Nanobody variants against an Ottowia RNA ligase family protein

A tyrosine on a β-strand is the landmark of this site, where the CDR1 and CDR3 loops of the starting nanobody meet the target, a 2'-5' RNA ligase family protein from Ottowia sp. The structures and binding effects below, however believable, are computed and not measured.

Target sequence: MPLPLPAPGLRRLFVCLLPHEPARHAIARLRSEWHWPAHRWWTESERLHVTVADPLYYADAELARLREGLRQLRFGPFTLRLQRAHVGGSHLVLQATPSPAFKALQAEVADLARRAHAPFWHRPGAHVTLSRDALGVAPPRLPQAIDWPVSEVCLVWLQLTPEVGRRHYEVLATCGASEALVAPAQLSFGFQ

Starting nanobody: QVQLQESGGGLVQAGGSLRLSCAGSGRTSSLILMAWFRQAPGKEREFVSSIDLRVGFKVYRDSVKGRFTIARDNAANAVYLQMNSLKPEDTAVYYCAAVEKETDRFYWGQGTQVTVSS

This is the structural model for those sequences.
Amino acid sequence: MPLPLPAPGLRRLFVCLLPHEPARHAIARLRSEWHWPAHRWWTESERLHVTVADPLYYADAELARLREGLRQLRFGPFTLRLQRAHVGGSHLVLQATPSPAFKALQAEVADLARRAHAPFWHRPGAHVTLSRDALGVAPPRLPQAIDWPVSEVCLVWLQLTPEVGRRHYEVLATCGASEALVAPAQLSFGFQ
Amino acid sequence: QVQLQESGGGLVQAGGSLRLSCAGSGRTSSLILMAWFRQAPGKEREFVSSIDLRVGFKVYRDSVKGRFTIARDNAANAVYLQMNSLKPEDTAVYYCAAVEKETDRFYWGQGTQVTVSS
């Protein structure tokens, strides 16, 4: 018997950063170099992300307002630096160094959610999950930091695919960074 | 391995009130959401209200905002739906649902009939 479909009018949504191809490839190279038990699996490449707002359930009206708000979000591009591997429970994550730009982005998304009259929740710090099958595995050492440039923020619908019983991420909206918000600050430094 | 039991349905005149209850039993520690859905004859099941069990955020279908209130009783591992200012269009079978964290699987109760007469 197939799994029940998601409930109509209620969707599990989160706000995240998706990796550009060089970051995705750097993670793939890193995982290929680690000694990993053959029967343990990696998070699928298509599901790699850094969470900005944790998944919660929203009604259609909240989704519509969040989608519109995200289209109007303004932020400058920045880079996260993934520097530490950590295993907590069954999750292997790469943790980013503290990022004032990431904190500011989380604050902007919180304000967007407040204006949309929508619930909002996030955990501090940026990280990416590389495996959800790491219980009891010692975290490998990270030989080099991985740079994750951030130029886009996504609103994503997290759904279970009934036929195969796995999660599917559907991007419902994106907001690109504005290069102009970074370029004026860099020119200011150059004139001193 | 989660069982849900609804109660509190019945017949009420328009403008009246009902309180529905949903008690969860079994492996409830992994649940992240409890919710109410409803289904009128000849229509599809539709979302009514939900409460996130971890952070307590409440969500309502627009047509019931201000009239319905969802609440949680942590001691009884139960949720309630207080339905005020009921209208004939609220007539439906009301289902309790719960969502499991790891699978996003929905568990469903048997349903309780709410009938609002004009």

Numbering is sequential along each chain and follows no antibody scheme. The landmark is target Tyr57, contacted by binder Leu33, Val99 and Phe106. CDR2 lies against target Ala59, Pro119 and Trp121, while CDR3 also reaches target Arg12 and Arg167. Each variant edits the baseline, the best binder so far, and is compared with it.

1. V55L+V59I changes two CDR2 valines, which rest on target Trp121 and Ala59 respectively. The variant is predicted to bind more tightly and becomes the baseline. Leu55 stays on Trp121, Ile59 reaches target Pro119, and binder Phe106 picks up target Leu10. Slightly larger aliphatic groups probably fill the space better, though neither edit can be credited alone.

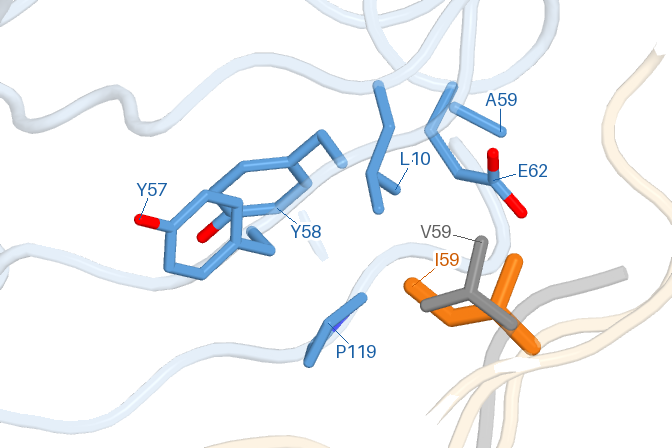
V59I near target Ala59, Glu62 and Pro119, with the old side chain in gray, the new one in orange and target residues in blue. Each close-up shows one of several predicted models, with close polar atoms joined by dashes; the text follows the consensus of the predictions, so the two can differ.

2. F106W enlarges the CDR3 ring that sits against target Ala7, Leu10 and Tyr57. This is predicted to strengthen binding, and the edit is carried forward. Tryptophan keeps the same partners, so the gain likely comes from its broader ring covering more of this nonpolar patch.

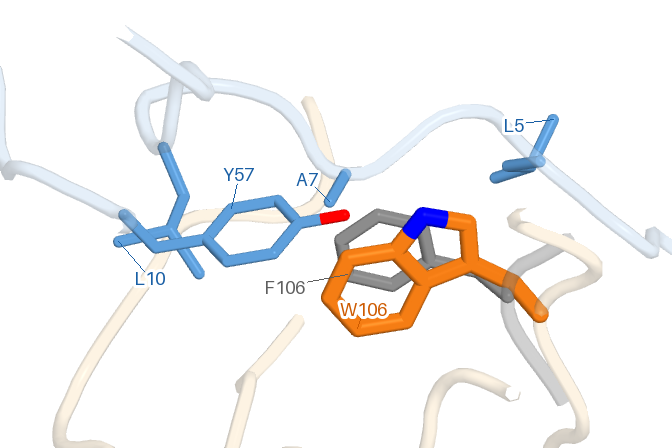
F106W among target Leu5, Ala7, Leu10 and Tyr57.

3. F57L replaces the CDR2 phenylalanine that spans target Leu56 and Pro119. The variant is predicted to bind much more weakly. Leucine holds on to Leu56 but loses Pro119. Aromatic faces stack well on proline, and a shorter, branched side chain apparently cannot bridge both partners.

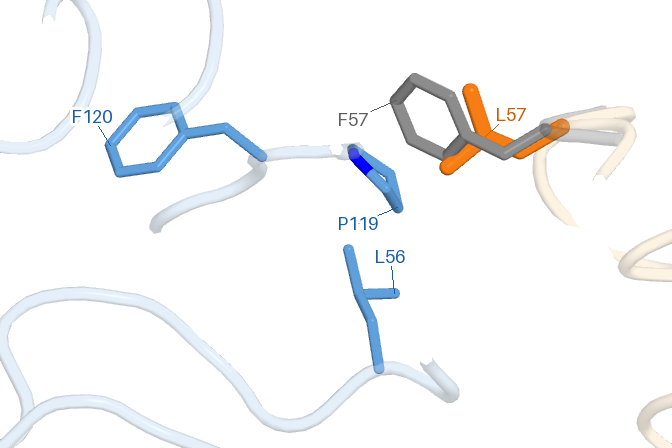
F57L beside target Leu56, Pro119 and Phe120.

4. L33F puts a ring in place of the CDR1 leucine lying on target Tyr57. Binding is predicted to weaken sharply. Phe33 touches target Leu10 as well as Tyr57, but the added contact brings no benefit, perhaps because it crowds a patch that binder Trp106 already occupies.

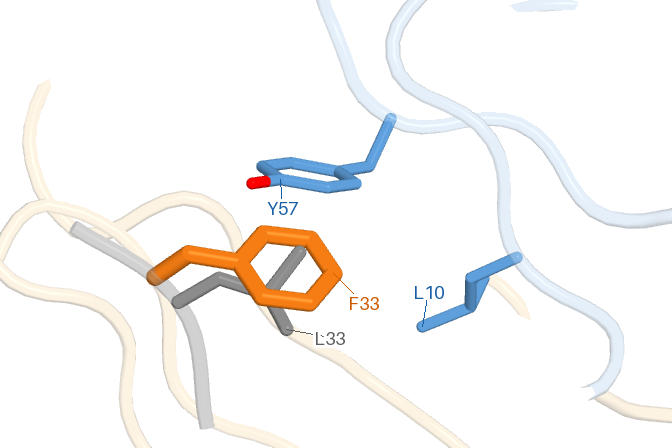
L33F with target Leu10 and Tyr57.

5. I59Y alters the CDR2 isoleucine, which in the current baseline leans on target Glu62. The variant is predicted to bind far more weakly. Tyrosine contacts Glu62 and target Pro119, and several new contacts appear elsewhere, but binder Phe57 leaves target Leu56. The ring may be too bulky to fit without disturbing its neighbors.

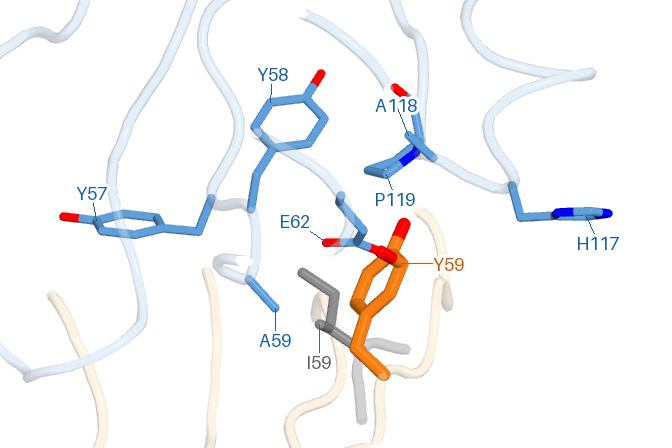
I59Y near target Tyr58, Ala59, Glu62 and Pro119.

6. L33R brings a positive charge to the leucine position against target Tyr57. It is predicted to weaken binding greatly. No reliable binding arrangement emerges, so new contacts cannot be read. A long, charged side chain is probably a poor match for a snug, largely nonpolar spot.

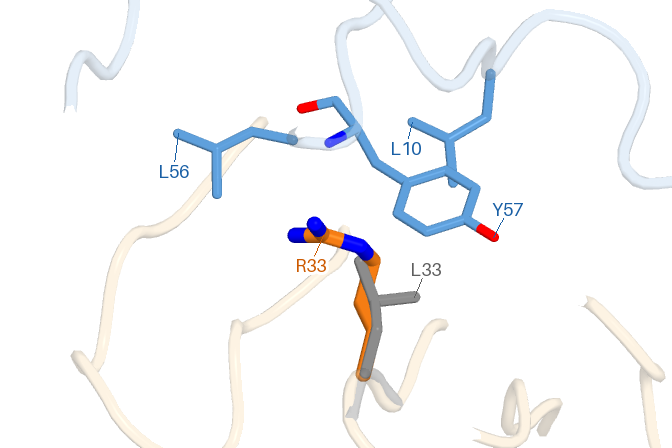
L33R laid onto the baseline's pose, with target Leu10, Leu56 and Tyr57.

7. L33M swaps the same leucine on target Tyr57 for a flexible, unbranched side chain. This variant is predicted to bind much more weakly. Like phenylalanine, methionine extends to target Leu10 while keeping Tyr57. Taken together, the replacements suggest that leucine's compact shape matters and hydrophobicity alone is insufficient.

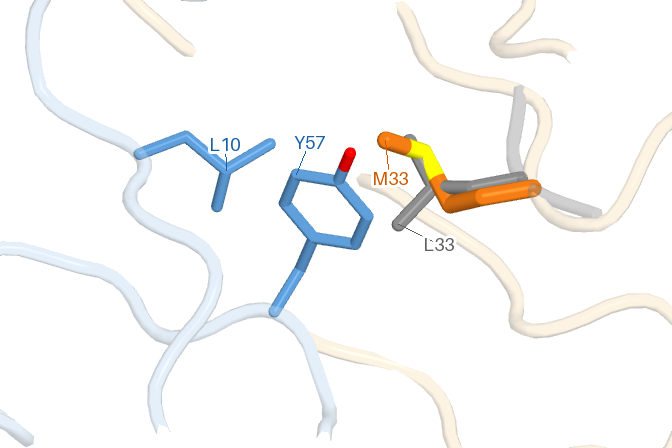
L33M against target Leu10 and Tyr57.

8. D52S+F57W edits CDR2, where Asp52 grazes target Leu56 and Phe57 contacts both Leu56 and target Pro119. The pair is predicted to weaken binding substantially. Ser52 has no stable partner, and Trp57 lies on target Ala118 and Pro119, leaving Leu56 to binder Leu55. As with F57L, the bridge is lost, although removing the aspartate could also contribute.

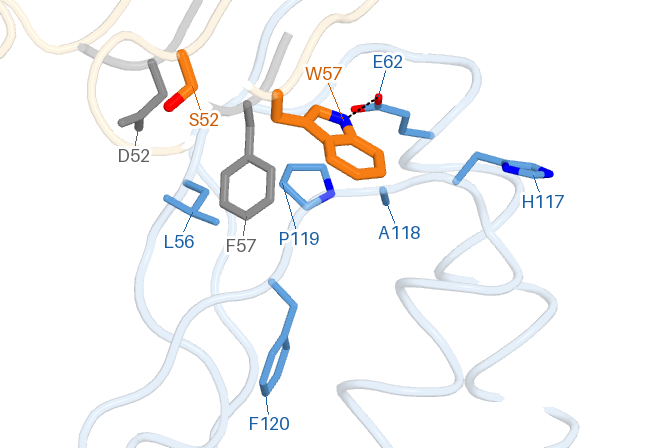
D52S+F57W near target Leu56, Ala118 and Pro119.

9. L33F+S50A combines an edit of the leucine on target Tyr57 with one of a CDR2 serine that brushes target Leu10. The variant is predicted to bind more weakly. Phe33 again contacts Leu10 and Tyr57, Ala50 makes no lasting contact, and binder Leu55 replaces Phe57 on target Leu56. The loss is smaller than with L33F alone, so alanine may help accommodate the ring.

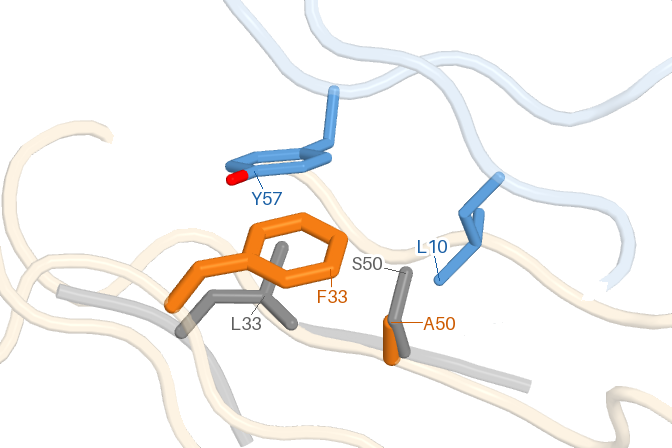
L33F+S50A with target Leu10 and Tyr57.

10. T103D adds a negative charge at a CDR3 position that only skims target Leu160. Predicted binding is essentially unchanged, and the baseline keeps threonine. Asp103 lightly touches Leu160 and target Arg167 without forming a salt bridge, which may explain why the opposite charges give no advantage.

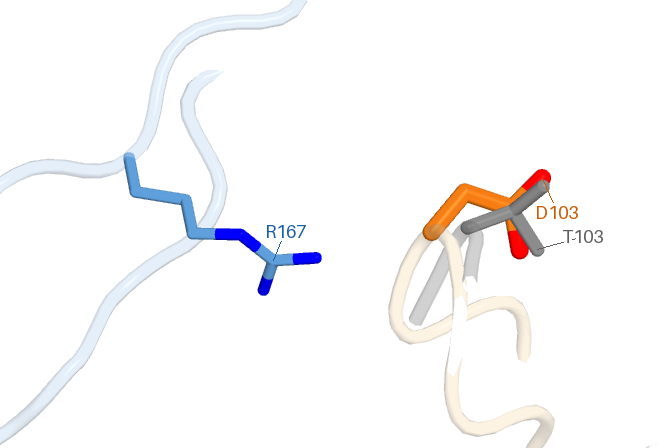
T103D near target Arg167.

11. R54K+I59F changes an arginine at the edge of target Trp121 and the isoleucine on target Glu62. Binding is predicted to weaken markedly. Lys54 stays peripheral, Phe59 contacts target Ala59, Glu62 and Pro119, and binder Phe57 comes off target Leu56. The resemblance to I59Y points toward the ring, though the lysine is not tested separately.

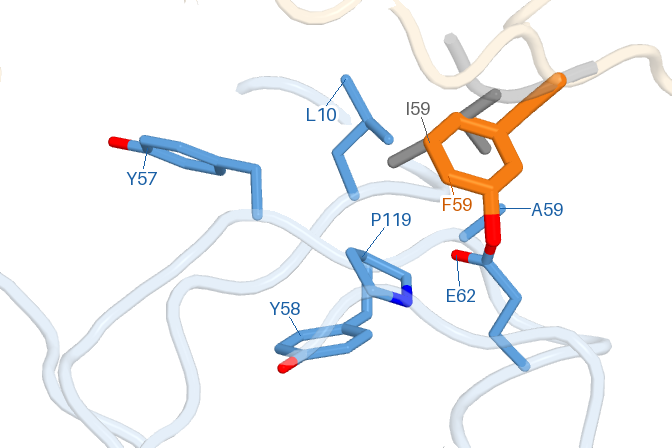
I59F among target Tyr58, Ala59, Glu62 and Pro119.

12. I32S shrinks a CDR1 residue in light contact with target Arg12 and Tyr57. The variant is predicted to bind about as tightly as the baseline and is not adopted. Serine keeps only a faint touch on Tyr57, suggesting that this position, unlike neighboring Leu33, contributes little.

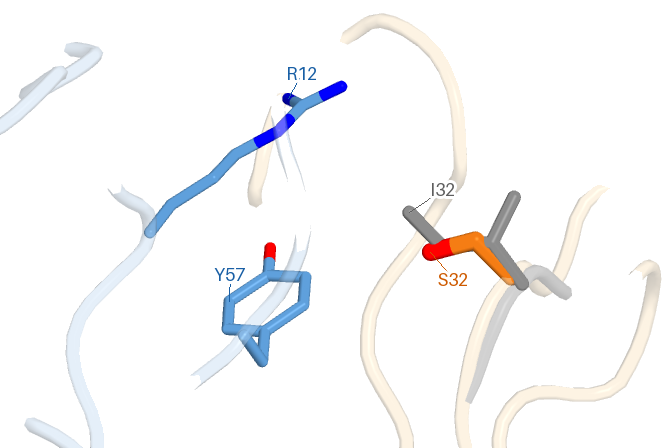
I32S beside target Arg12 and Tyr57.

13. D104G removes a CDR3 aspartate that forms salt bridges with target Arg12 and Arg167 and rests on target Leu160. The variant is predicted to bind more tightly and becomes the baseline. Glycine merely grazes Leu160 and target Pro162, but binder Lys101 gains a backbone hydrogen bond to Arg12, and binder Arg105 settles on Pro162. Glycine may let the loop seat better, while the salt bridges may not have repaid the cost of stripping water from the aspartate.

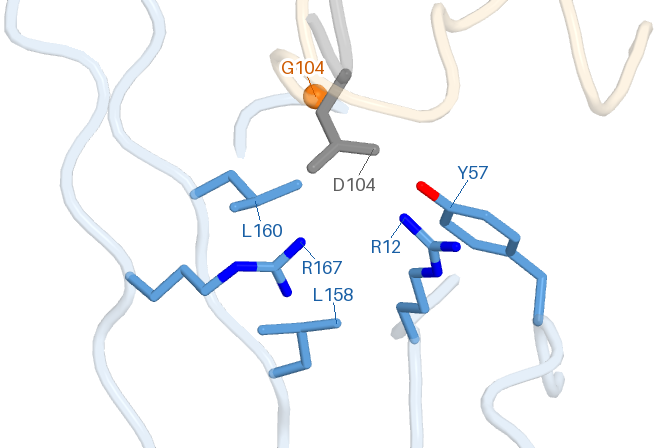
D104G near target Arg12, Leu160 and Arg167.

14. V99W enlarges the CDR3 valine pressed against target Tyr57. This edit is predicted to weaken binding severely. The complex has no dependable pose to inspect. With binder Leu33 and Trp106 already around that tyrosine, there is probably no room for another large ring.

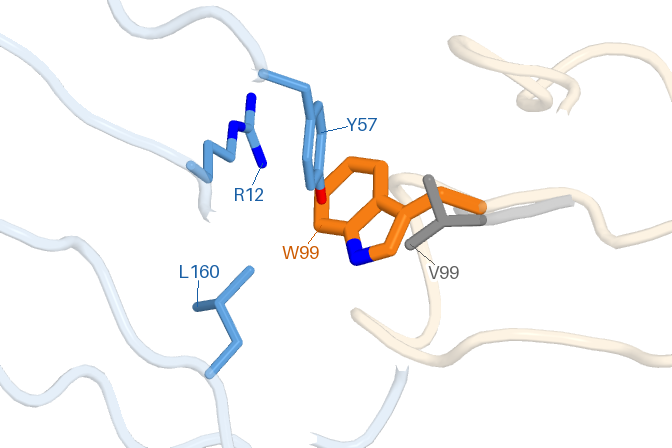
V99W laid onto the baseline's pose, with target Arg12, Tyr57 and Leu160.

15. V99P+G104R replaces the valine on target Tyr57 and the glycine just reaching target Leu160 and Pro162. The variant is predicted to bind far more weakly, and its placement is uncertain. Proline could distort the base of CDR3, and arginine could be repelled by target Arg12 and Arg167. Either might account for the loss.

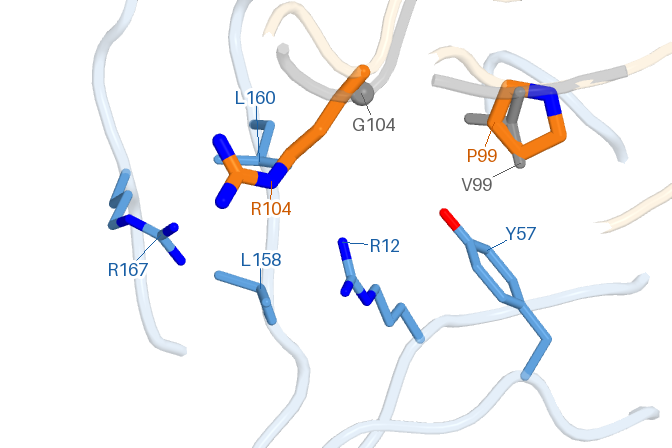
V99P+G104R laid onto the baseline's pose, with target Arg12, Tyr57, Leu160 and Arg167.

16. S50G+L55D edits the serine that brushes target Leu10 and the leucine on target Trp121. Together they are predicted to weaken binding greatly, leaving no convincing pose. Aspartate would be a poor substitute for a hydrocarbon against tryptophan, and glycine may loosen the start of CDR2, but the effects cannot be separated.

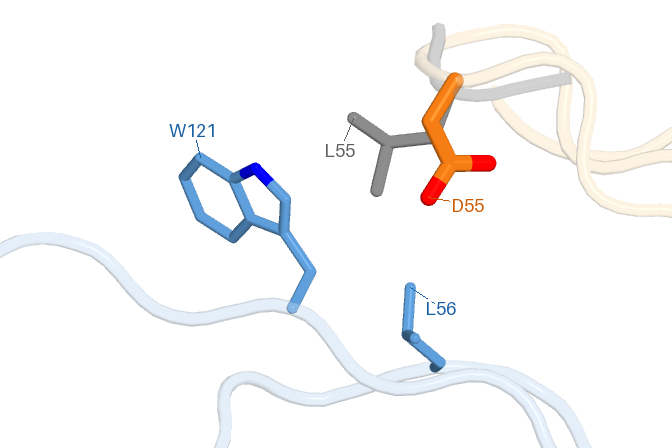
L55D laid onto the baseline's pose, with target Leu56 and Trp121.

17. E102L replaces the CDR3 glutamate that now forms a salt bridge with target Arg167. The variant is predicted to bind much more weakly. Leu102 finds no steady partner and the nanobody shifts, separating binder Ile59, Lys101 and Arg105 from target Glu62, Arg12 and Pro162, respectively. With Asp104 gone, this glutamate likely anchors the loop to the target's basic patch.

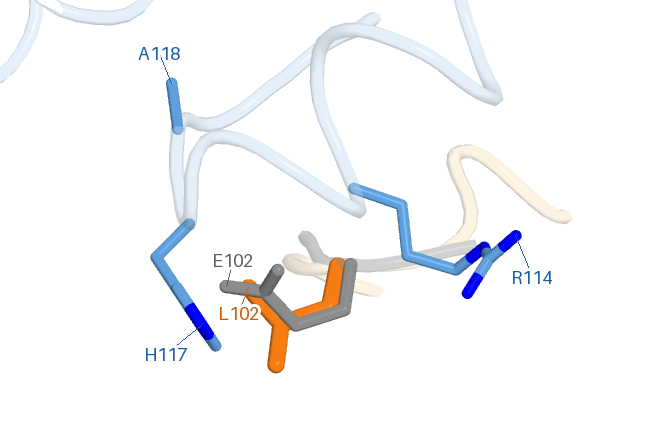
E102L, with the old binder laid onto the new pose, near target Arg114, His117 and Ala118.

The best design is the baseline from variant 13, carrying V55L+V59I+D104G+F106W. It is predicted to bind far more tightly than the starting nanobody, with a confidently modelled interface.

Final nanobody: QVQLQESGGGLVQAGGSLRLSCAGSGRTSSLILMAWFRQAPGKEREFVSSIDLRLGFKIYRDSVKGRFTIARDNAANAVYLQMNSLKPEDTAVYYCAAVEKETGRWYWGQGTQVTVSS

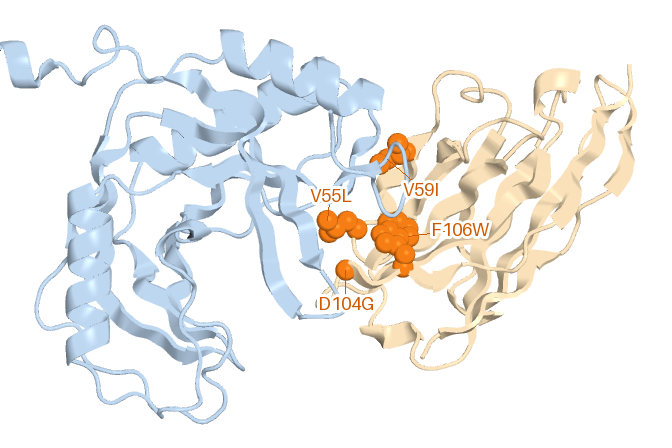
The whole final complex, with the target in pale blue, the binder in pale orange and side chains that differ from the start as orange spheres.

The predictions favor a closely fitted nonpolar cluster around target Tyr57: leucine at binder position 33, valine at 99 and tryptophan at 106, which also covers target Pro6, Ala7 and Leu10. Framework residues Phe37, Phe47 and Trp108 extend this surface, though they are never varied. In CDR2, the preferred set is Leu55 on target Trp121, Phe57 spanning target Leu56 and Pro119, and Ile59 against target Tyr58 and Glu62. In CDR3, the models favor Glu102 paired with target Arg167, and glycine at 104. Binder positions 32 and 103 tolerate the polar replacements tried.

The predictions argue against longer or bulkier side chains at binder positions 33 and 99, rings at 59, charges on the nonpolar contacts, and giving up Phe57 or Glu102. In these models, fit appears to matter more than added contacts or salt bridges.